# Substitutions in a minibinder against a RelE/ParE family toxin

The binder covers a surface formed by two helices and an adjoining strand of a type II toxin-antitoxin system RelE/ParE family toxin from Paratractidigestivibacter sp. Charged side chains border a largely nonpolar patch that includes a tryptophan. All structures and binding effects described here are computational predictions, not measurements.

Target sequence: MACKVFESLEARRDLWGTLEYLESVDETGKVVRDLAAGYKAFKQNVEKFPEMYPYSTEPRLCACGCRRARAGKYIVLYKYESGEVKVAHLFHQAQDYAKLV

Starting binder, 67 residues: MTIDDLIAQADRRIAAATDRRLRRRLELYRLAILLGGVKNLPKSSPEYKAAVREWAEIGERIIREAQ

The predicted pose of the binder on its target:
């Protein structure tokens, strides 16, 4: 019914590093809560509709089958292969994430 | 070890923490596990085991850095 979703090692490090940074710069906690809610919603969506997000417009990433979703102001790069969603990276929307992967 | 075990360990460390900064980092760590711990995967799967190992490593680093 719902497909499995898991994070690669790099995706977990991206997630933790981003949360840790946001905690350090926002005393209100709002941006941490916004990212958490957005990421949870992303996972719930792709569990049911793994192909709902478009392929990346970057030719190299598109050729690899990489799709691009949003979690708040963040981009989530993932693949849907063999019936599973594999989260590869998380970046801020302002980053040139094609150079980082 | 399981994702539930990591959360239980974090809760014990949060309760014992005397340093406010350490306690906040442990609370954030607990949140991160809930977001990316892949709790719904079979506990025998390589993906689940890899997730547990990665989160445990992060938790140990948080404690190490507080000392």
């Amino acid at each position: 019914m719902a497909c499995k979703v898991f994070e690669s090692l790099e995706a977990r490090r991206d997630l933790w590093g981003t949360l840790e940074y946001l905690e350090s710069v926002d005393e209100t906690g709002k941006v941490v809560r916004d990212l958490a809610a957005g990421y949870k919603a992303f996972k719930q969506n792709v569990e049911k509709f793994p192909e709902m997000y478009p392929y990346s417009t970057e030719p190299r990433l598109c050729a690899c089958g990489c799709r691009r979703a949003r979690a708040g102001k963040y981009i989530v790069l993932y693949k849907y292969e063999s019936g599973e969603v594999k989260v590869a990276h998380l970046f801020h929307q302002a980053q040139d994430y094609a150079k980082l992967v | 070890m399981t994702i539930d075990d990591l959360i239980a360990q974090a809760d014990r460390r949060i309760a014992a923490a005397t340093d406010r900064r350490l306690r906040r980092r442990l609370e954030l760590y607990r949140l991160a596990i809930l977001l990316g711990g892949v709790k719904n995967l079979p506990k025998s799967s390589p993906e689940y085991k890899a997730a547990v190992r990665e989160w445990a490593e992060i938790g140990e680093r948080i404690i190490r850095e507080a000392q």

The binder's helices 2 and 3 meet at target W16, and the loop between them reaches target F6. Each trial modifies the parent, meaning the best design so far, and is compared with it.

## 1. L35I and G36N

Following L35I and G36N, predicted affinity for the target decreases sharply. In the parent, binder L35 in helix 2 rests against target A36 and Y39 and makes a backbone hydrogen bond to target K43, while binder G36 grazes target E7, R12, L15 and K43. The variant has no reliable pose. Either the branched isoleucine or the added asparagine side chain may crowd this junction.

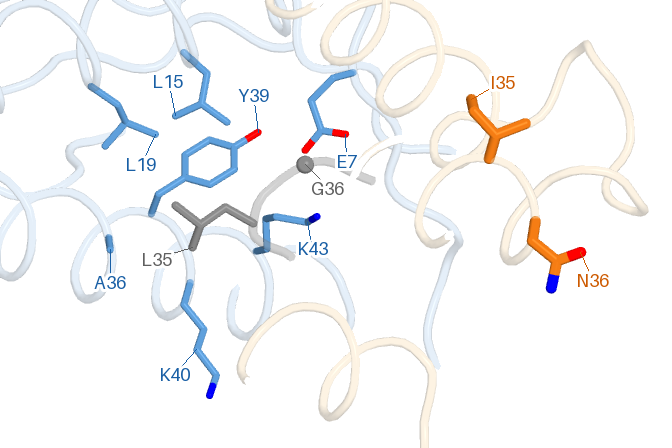
L35I and G36N laid onto the parent's pose near target E7, L15, A36, Y39 and K43, with old side chains gray, new ones orange and target residues blue. The close-ups each come from a single predicted structure, whose polar contacts are dashed; the text goes by what most predictions agree on, which may be fewer bonds.

## 2. E47Q

With E47Q, the modeled hold on the target loosens greatly. Binder E47 in helix 3 touches target F6 and sits near the like charge of target E84. Glutamine keeps no lasting contact, and the pose shifts. Removing a repulsion would ordinarily help, so the contacts do not readily explain the loss.

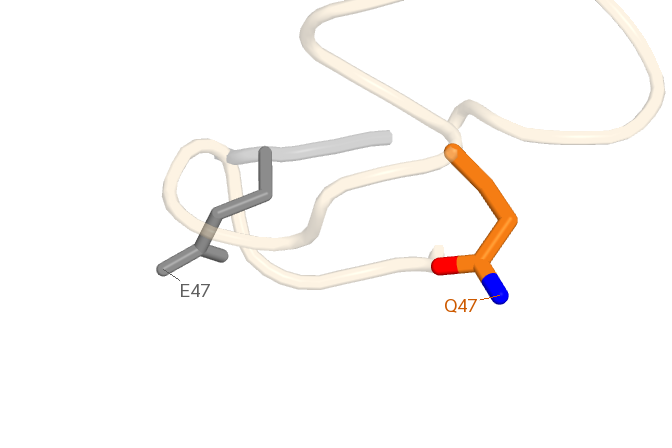
E47Q, with the old binder laid onto the new pose and no target residue close enough to draw.

## 3. L28F and P42D

The computed outcome of L28F with P42D is strongly negative for binding. Binder L28 in helix 2 nestles among target W16, L19, E20 and E23, whereas phenylalanine reaches only E23 and V32. Binder loop position 42 loses its faint contact with target K4. New contacts from binder R24 and R61 do not compensate. The ring may fit poorly, but this trial cannot separate the two substitutions.

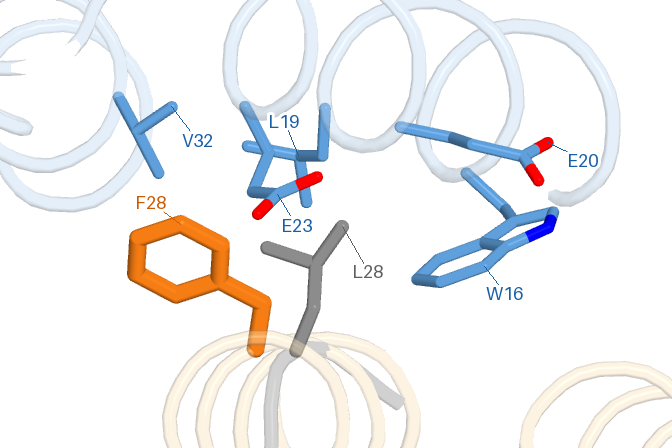
L28F beside target W16, L19, E20, E23 and V32.

## 4. N40P

The predicted grip of the N40P variant tightens. This binder loop residue only skims the target, at E47 before and K4 after. The gains lie elsewhere: binder L28 reaches target V32, the binder G37 backbone hydrogen-bonds to target E7, and binder R61 forms a salt bridge with target E20. Proline restricts the backbone and may favor a well-seated loop. N40P is carried forward.

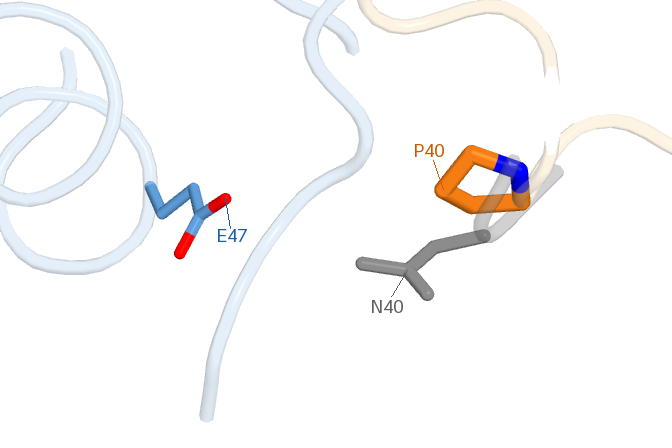
N40P beside target E47.

## 5. R24S and R25E

In the modeled complex, R24S with R25E is a strongly affinity-reducing change. These arginines in binder helix 2 form salt bridges with target E23 and E20, respectively, and the variant cannot be placed with confidence. Serine removes one positive charge and glutamate reverses the other, which probably makes the helix a poor match for this acidic edge.

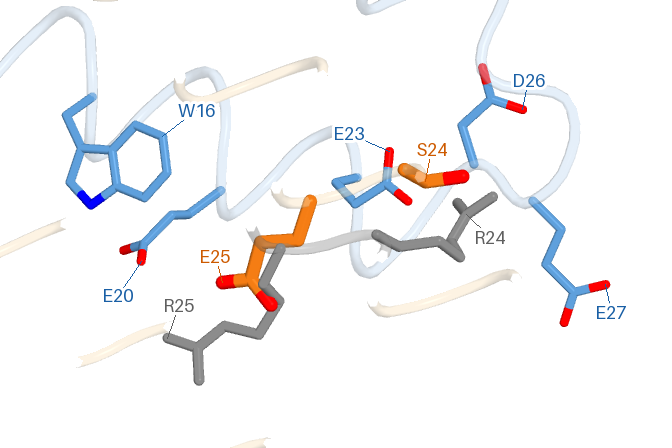
R24S and R25E near target W16, E20, E23, D26 and E27.

## 6. I63T

For I63T, the predicted verdict is neutral. Neither isoleucine nor threonine at this position in binder helix 3 contacts the target consistently, which may be why a smaller, more polar residue is tolerated. The N40P design remains the parent.

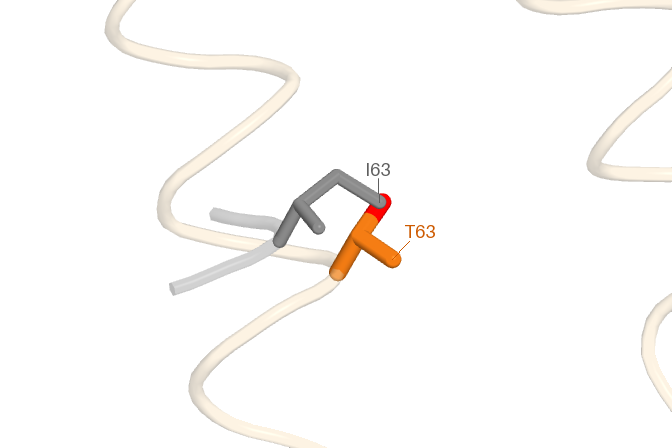
I63T, with no target residue close enough to draw.

## 7. V38R and L41R

Following V38R and L41R, predicted affinity is roughly maintained. In the binder loop, position 38 gives up a marginal contact with target R12, while R41 lies against target F6 as leucine did, plausibly through the nonpolar part of its side chain. Binder P40 gains contacts with target K4 and F6, but binder L28 loses target V32 and binder G37 loses target E7. The parent is kept.

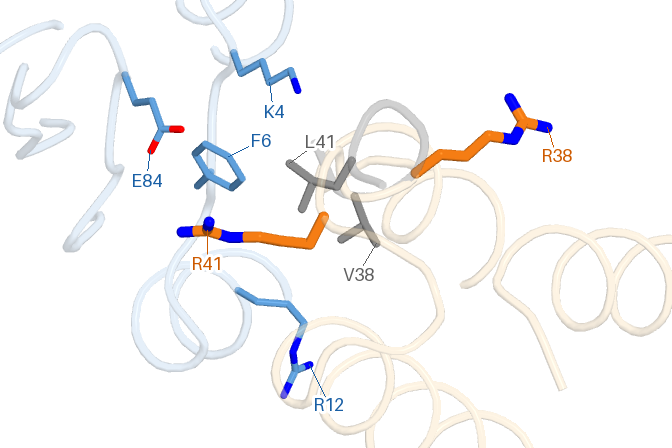
V38R and L41R near target K4, F6, R12 and E84.

## 8. L35W and E54Q

With L35W and E54Q, the computed hold loosens substantially. Tryptophan at binder position 35 keeps target A36 and the backbone bond to K43, but exchanges L15 and Y39 for L19. In binder helix 3, Q54 trades a salt bridge with target R13 for packing and hydrogen bonds at target L9 and R12. The indole may be too bulky for the leucine's site, although the lost charge could also contribute.

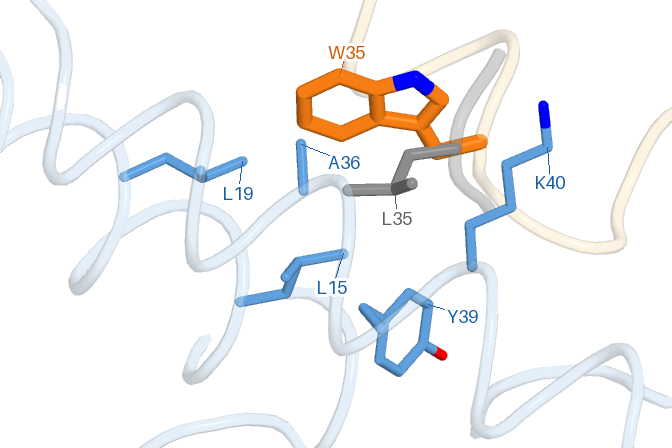
L35W among target L15, L19, A36, Y39 and K40.

## 9. G37K

The computed outcome of G37K is strongly negative for binding. In the parent, the backbone of this binder loop glycine hydrogen-bonds to target E7. The variant has no dependable pose, even though lysine could in principle pair with a glutamate. The loop may need glycine's backbone freedom or lack room for a long side chain.

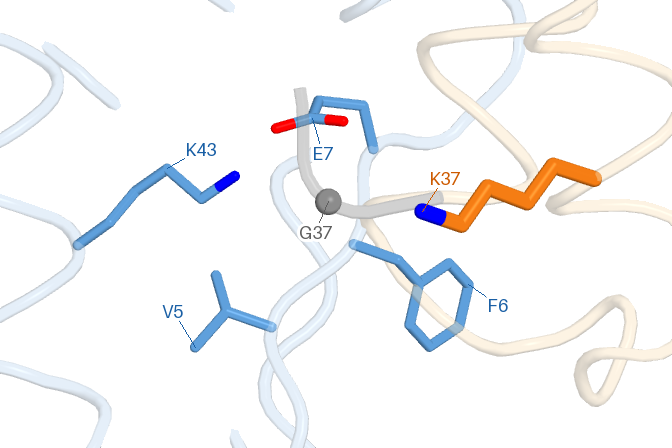
G37K laid onto the parent's pose near target V5, F6, E7 and K43.

## 10. R24K and L41A

The modeled grip of the R24K and L41A variant loosens. Binder K24 only brushes target E23, where arginine made a salt bridge, and binder A41 still touches target F6. Positive charge alone may not replace arginine's reach and broad hydrogen-bonding head, but the smaller surface of alanine could also account for the decline.

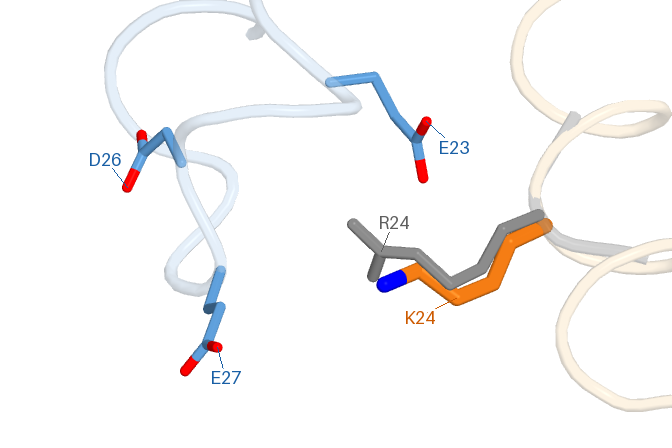
R24K near target E23, D26 and E27.

## 11. E47I and A51F

Together, E47I and A51F are predicted to be an affinity-neutral change. Binder position 47 has no persistent contact before or after. Further along helix 3, alanine only grazes target R12, while F51 spreads over target E7, L9 and R12. Binder R24 and P40 also gain contacts, and binder L28 loses target V32. The added aromatic surface brings no clear net benefit, and the parent stays.

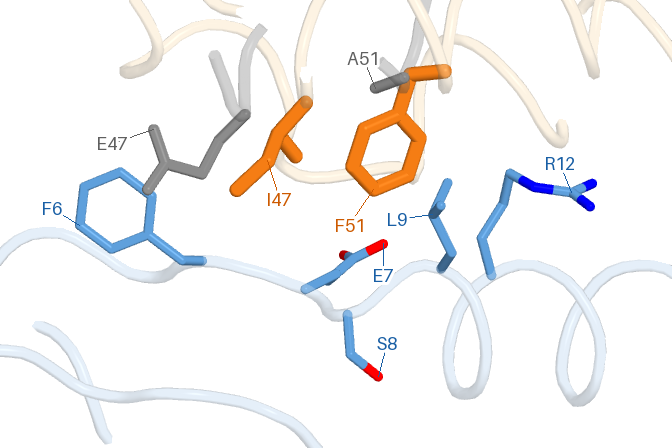
E47I and A51F near target F6, E7, L9 and R12.

## 12. G37W and I62W

For G37W with I62W, the predicted verdict is a large loss. The substitutions replace the binder glycine bonded to target E7 and a helix 3 isoleucine that leans on target W16. No trustworthy pose emerges. Trial 9 suggests that replacing G37 could be enough to cause this, so the effect of I62W remains unknown.

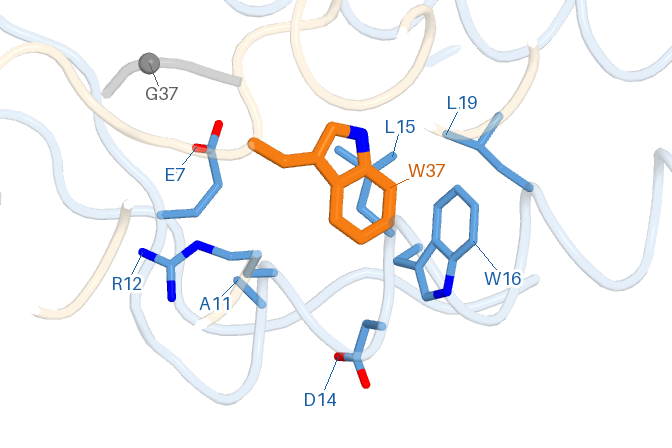
G37W laid onto the parent's pose near target E7, R12, L15 and W16.

## 13. L28F

Following L28F alone, predicted affinity decreases sharply. As in trial 3, binder F28 touches target E23 and V32 but loses W16, L19 and E20. Binder R24 and R25 gain contacts with target E23, while the bond from binder G37 to target E7 disappears. This isolates the substitution and suggests that a rigid ring cannot settle into the space that leucine fills.

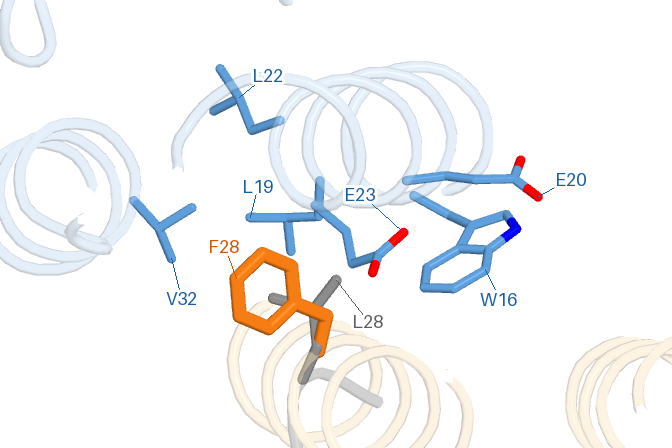
L28F among target W16, L19, E20, E23 and V32.

## 14. G36A and I58V

With G36A and I58V, the predicted hold tightens. Binder A36 sits against target E7, where glycine made a backbone hydrogen bond to target K43, and the shorter V58 in helix 3 keeps target W16. Binder V38, P40 and A51 gain packing against target F6, K4 and R12, respectively, although binder G37 loses its bond to E7. Adding one methyl group and removing another may let the surfaces seat more closely. Neither can be credited alone, and both join N40P in the new parent.

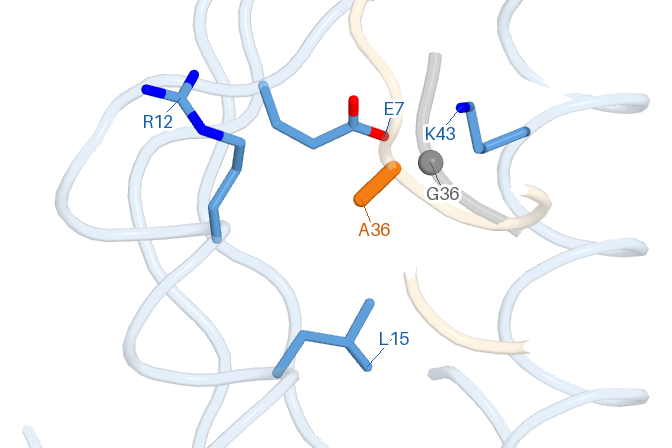
G36A near target E7, R12, L15 and K43.

## 15. R24N and I62V

The computed outcome of R24N with I62V is strongly negative for binding. Binder N24 retains only a glancing contact with target E23, while binder V62 still meets target W16. Binder L28 loses target V32, and binder L35 loses target L15 and Y39. The missing salt bridge is a plausible cause, consistent with trials 5 and 10, though R24 is never changed alone.

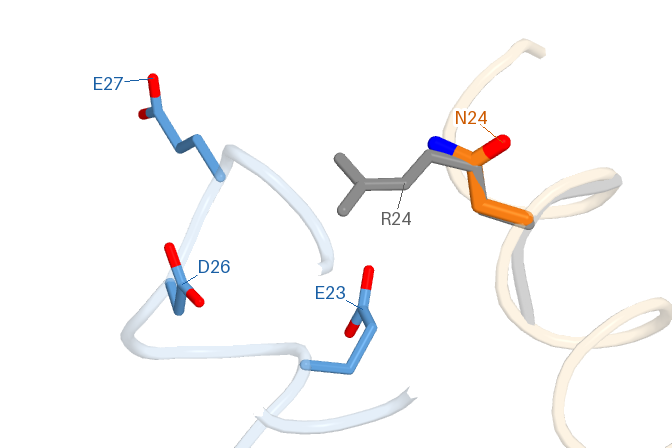
R24N near target E23, D26 and E27.

## 16. V38D and E54Q

The predicted grip of the V38D and E54Q variant is essentially unchanged. Binder D38 leaves target F6 and forms a salt bridge with target R12, close to the like charge of target E7. Binder Q54 gives up its own salt bridge to R12 but hydrogen-bonds to that residue and to the target L9 backbone. The exchanges may offset each other. Tolerance of E54Q here points toward L35W as the cause in trial 8, although the backgrounds differ. The parent is retained.

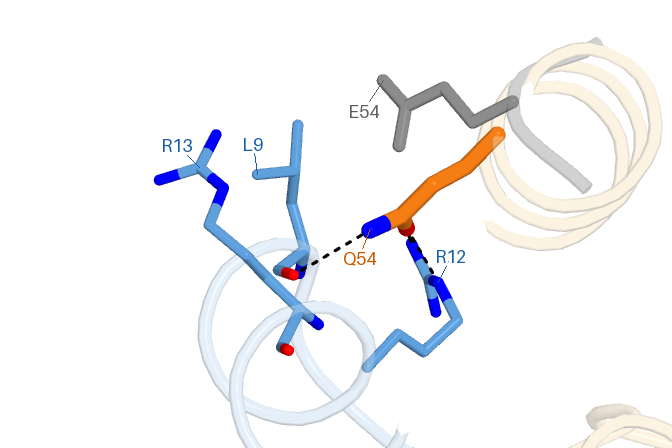
E54Q beside target L9, R12 and R13.

## 17. E47M

In the modeled complex, E47M is an affinity-neutral change. Binder E47 forms a salt bridge with target K86 in this parent, and methionine replaces it with nonpolar contact at target F6. The two interactions may be of similar value. The charge appears dispensable here, which leaves the loss with E47Q unexplained. The substitution is not kept.

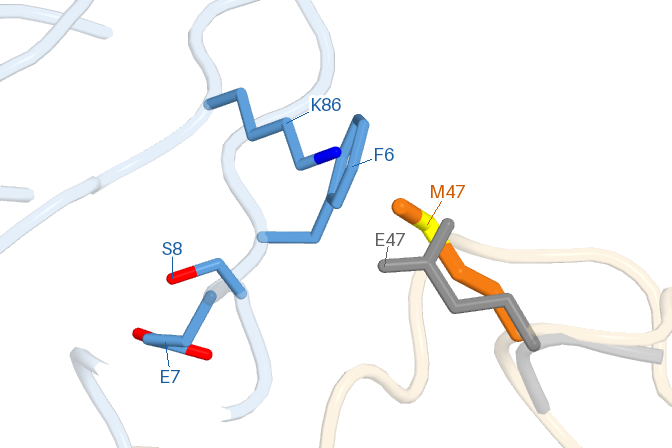
E47M near target F6, E7, S8 and K86.

## 18. A32I

For A32I, the computed verdict is a large loss. Binder A32 in helix 2 lies against target W16, and isoleucine touches both W16 and L19. However, binder L31 loses target A36, binder L35 loses target L15, and binder V38 loses target F6. The larger side chain probably props the helix away from the surface.

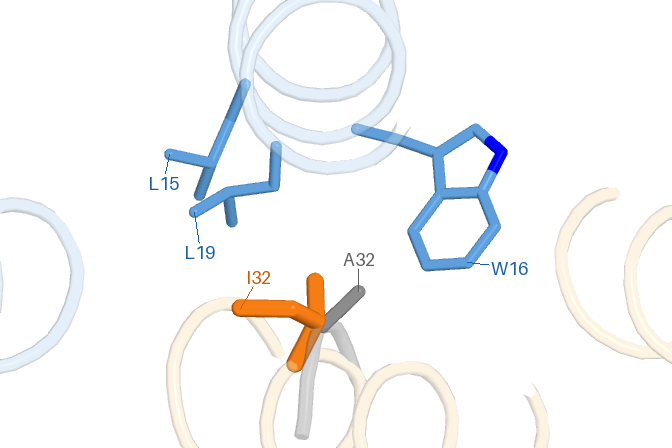
A32I against target L15, W16 and L19.

## 19. L35K

Following L35K, predicted affinity decreases sharply. Binder L35 fits among target L15, A36 and Y39, and the lysine variant yields no credible pose. A charge is probably costly in this nonpolar site, which is also bordered by target lysines. Given the variants with isoleucine and tryptophan, shape may matter as well.

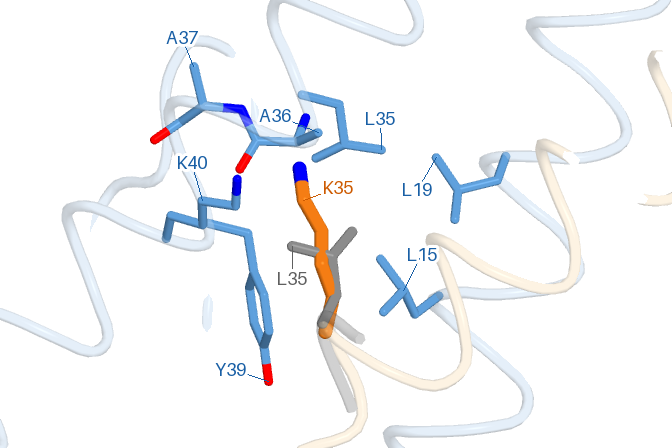
L35K laid onto the parent's pose near target L15, L19, A36, Y39 and K40.

## Final design and what the predictions favor

The best design is that of trial 14, carrying G36A, N40P and I58V. It is predicted to bind better than the starting binder, and its interface is modeled with confidence.

Final sequence: MTIDDLIAQADRRIAAATDRRLRRRLELYRLAILLAGVKPLPKSSPEYKAAVREWAEVGERIIREAQ

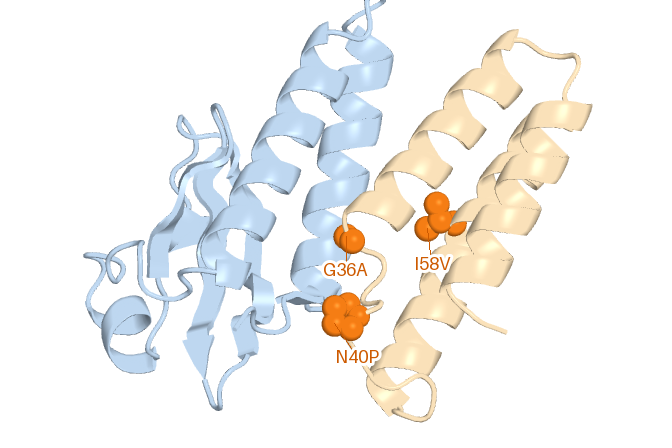
The final complex, with the target pale blue, the binder pale orange and the side chains that differ from the start shown as orange spheres.

The predictions favor a closely fitted nonpolar core around target W16, formed by binder L28, Y29, A32, W55, V58 and I62. Position 28 prefers leucine to phenylalanine, and position 32 prefers alanine to isoleucine. Binder L35 extends this core to target L15, A36 and Y39, and every variant replacing it fares much worse.

At the acidic edge, the models favor binder arginines at 24 and 25 opposite target E23 and E20, although that evidence comes from paired substitutions. In the binder loop, they favor glycine at 37, proline at 40, and alanine at 36 in combination with V58. Binder positions 38, 41, 51, 54 and 63 accept some changes without predicted gain, while position 47 gives mixed results.

The changes to avoid are added bulk at binder positions 28 and 32, charge at 35, large side chains at 37, and loss of the arginines facing the target's glutamates.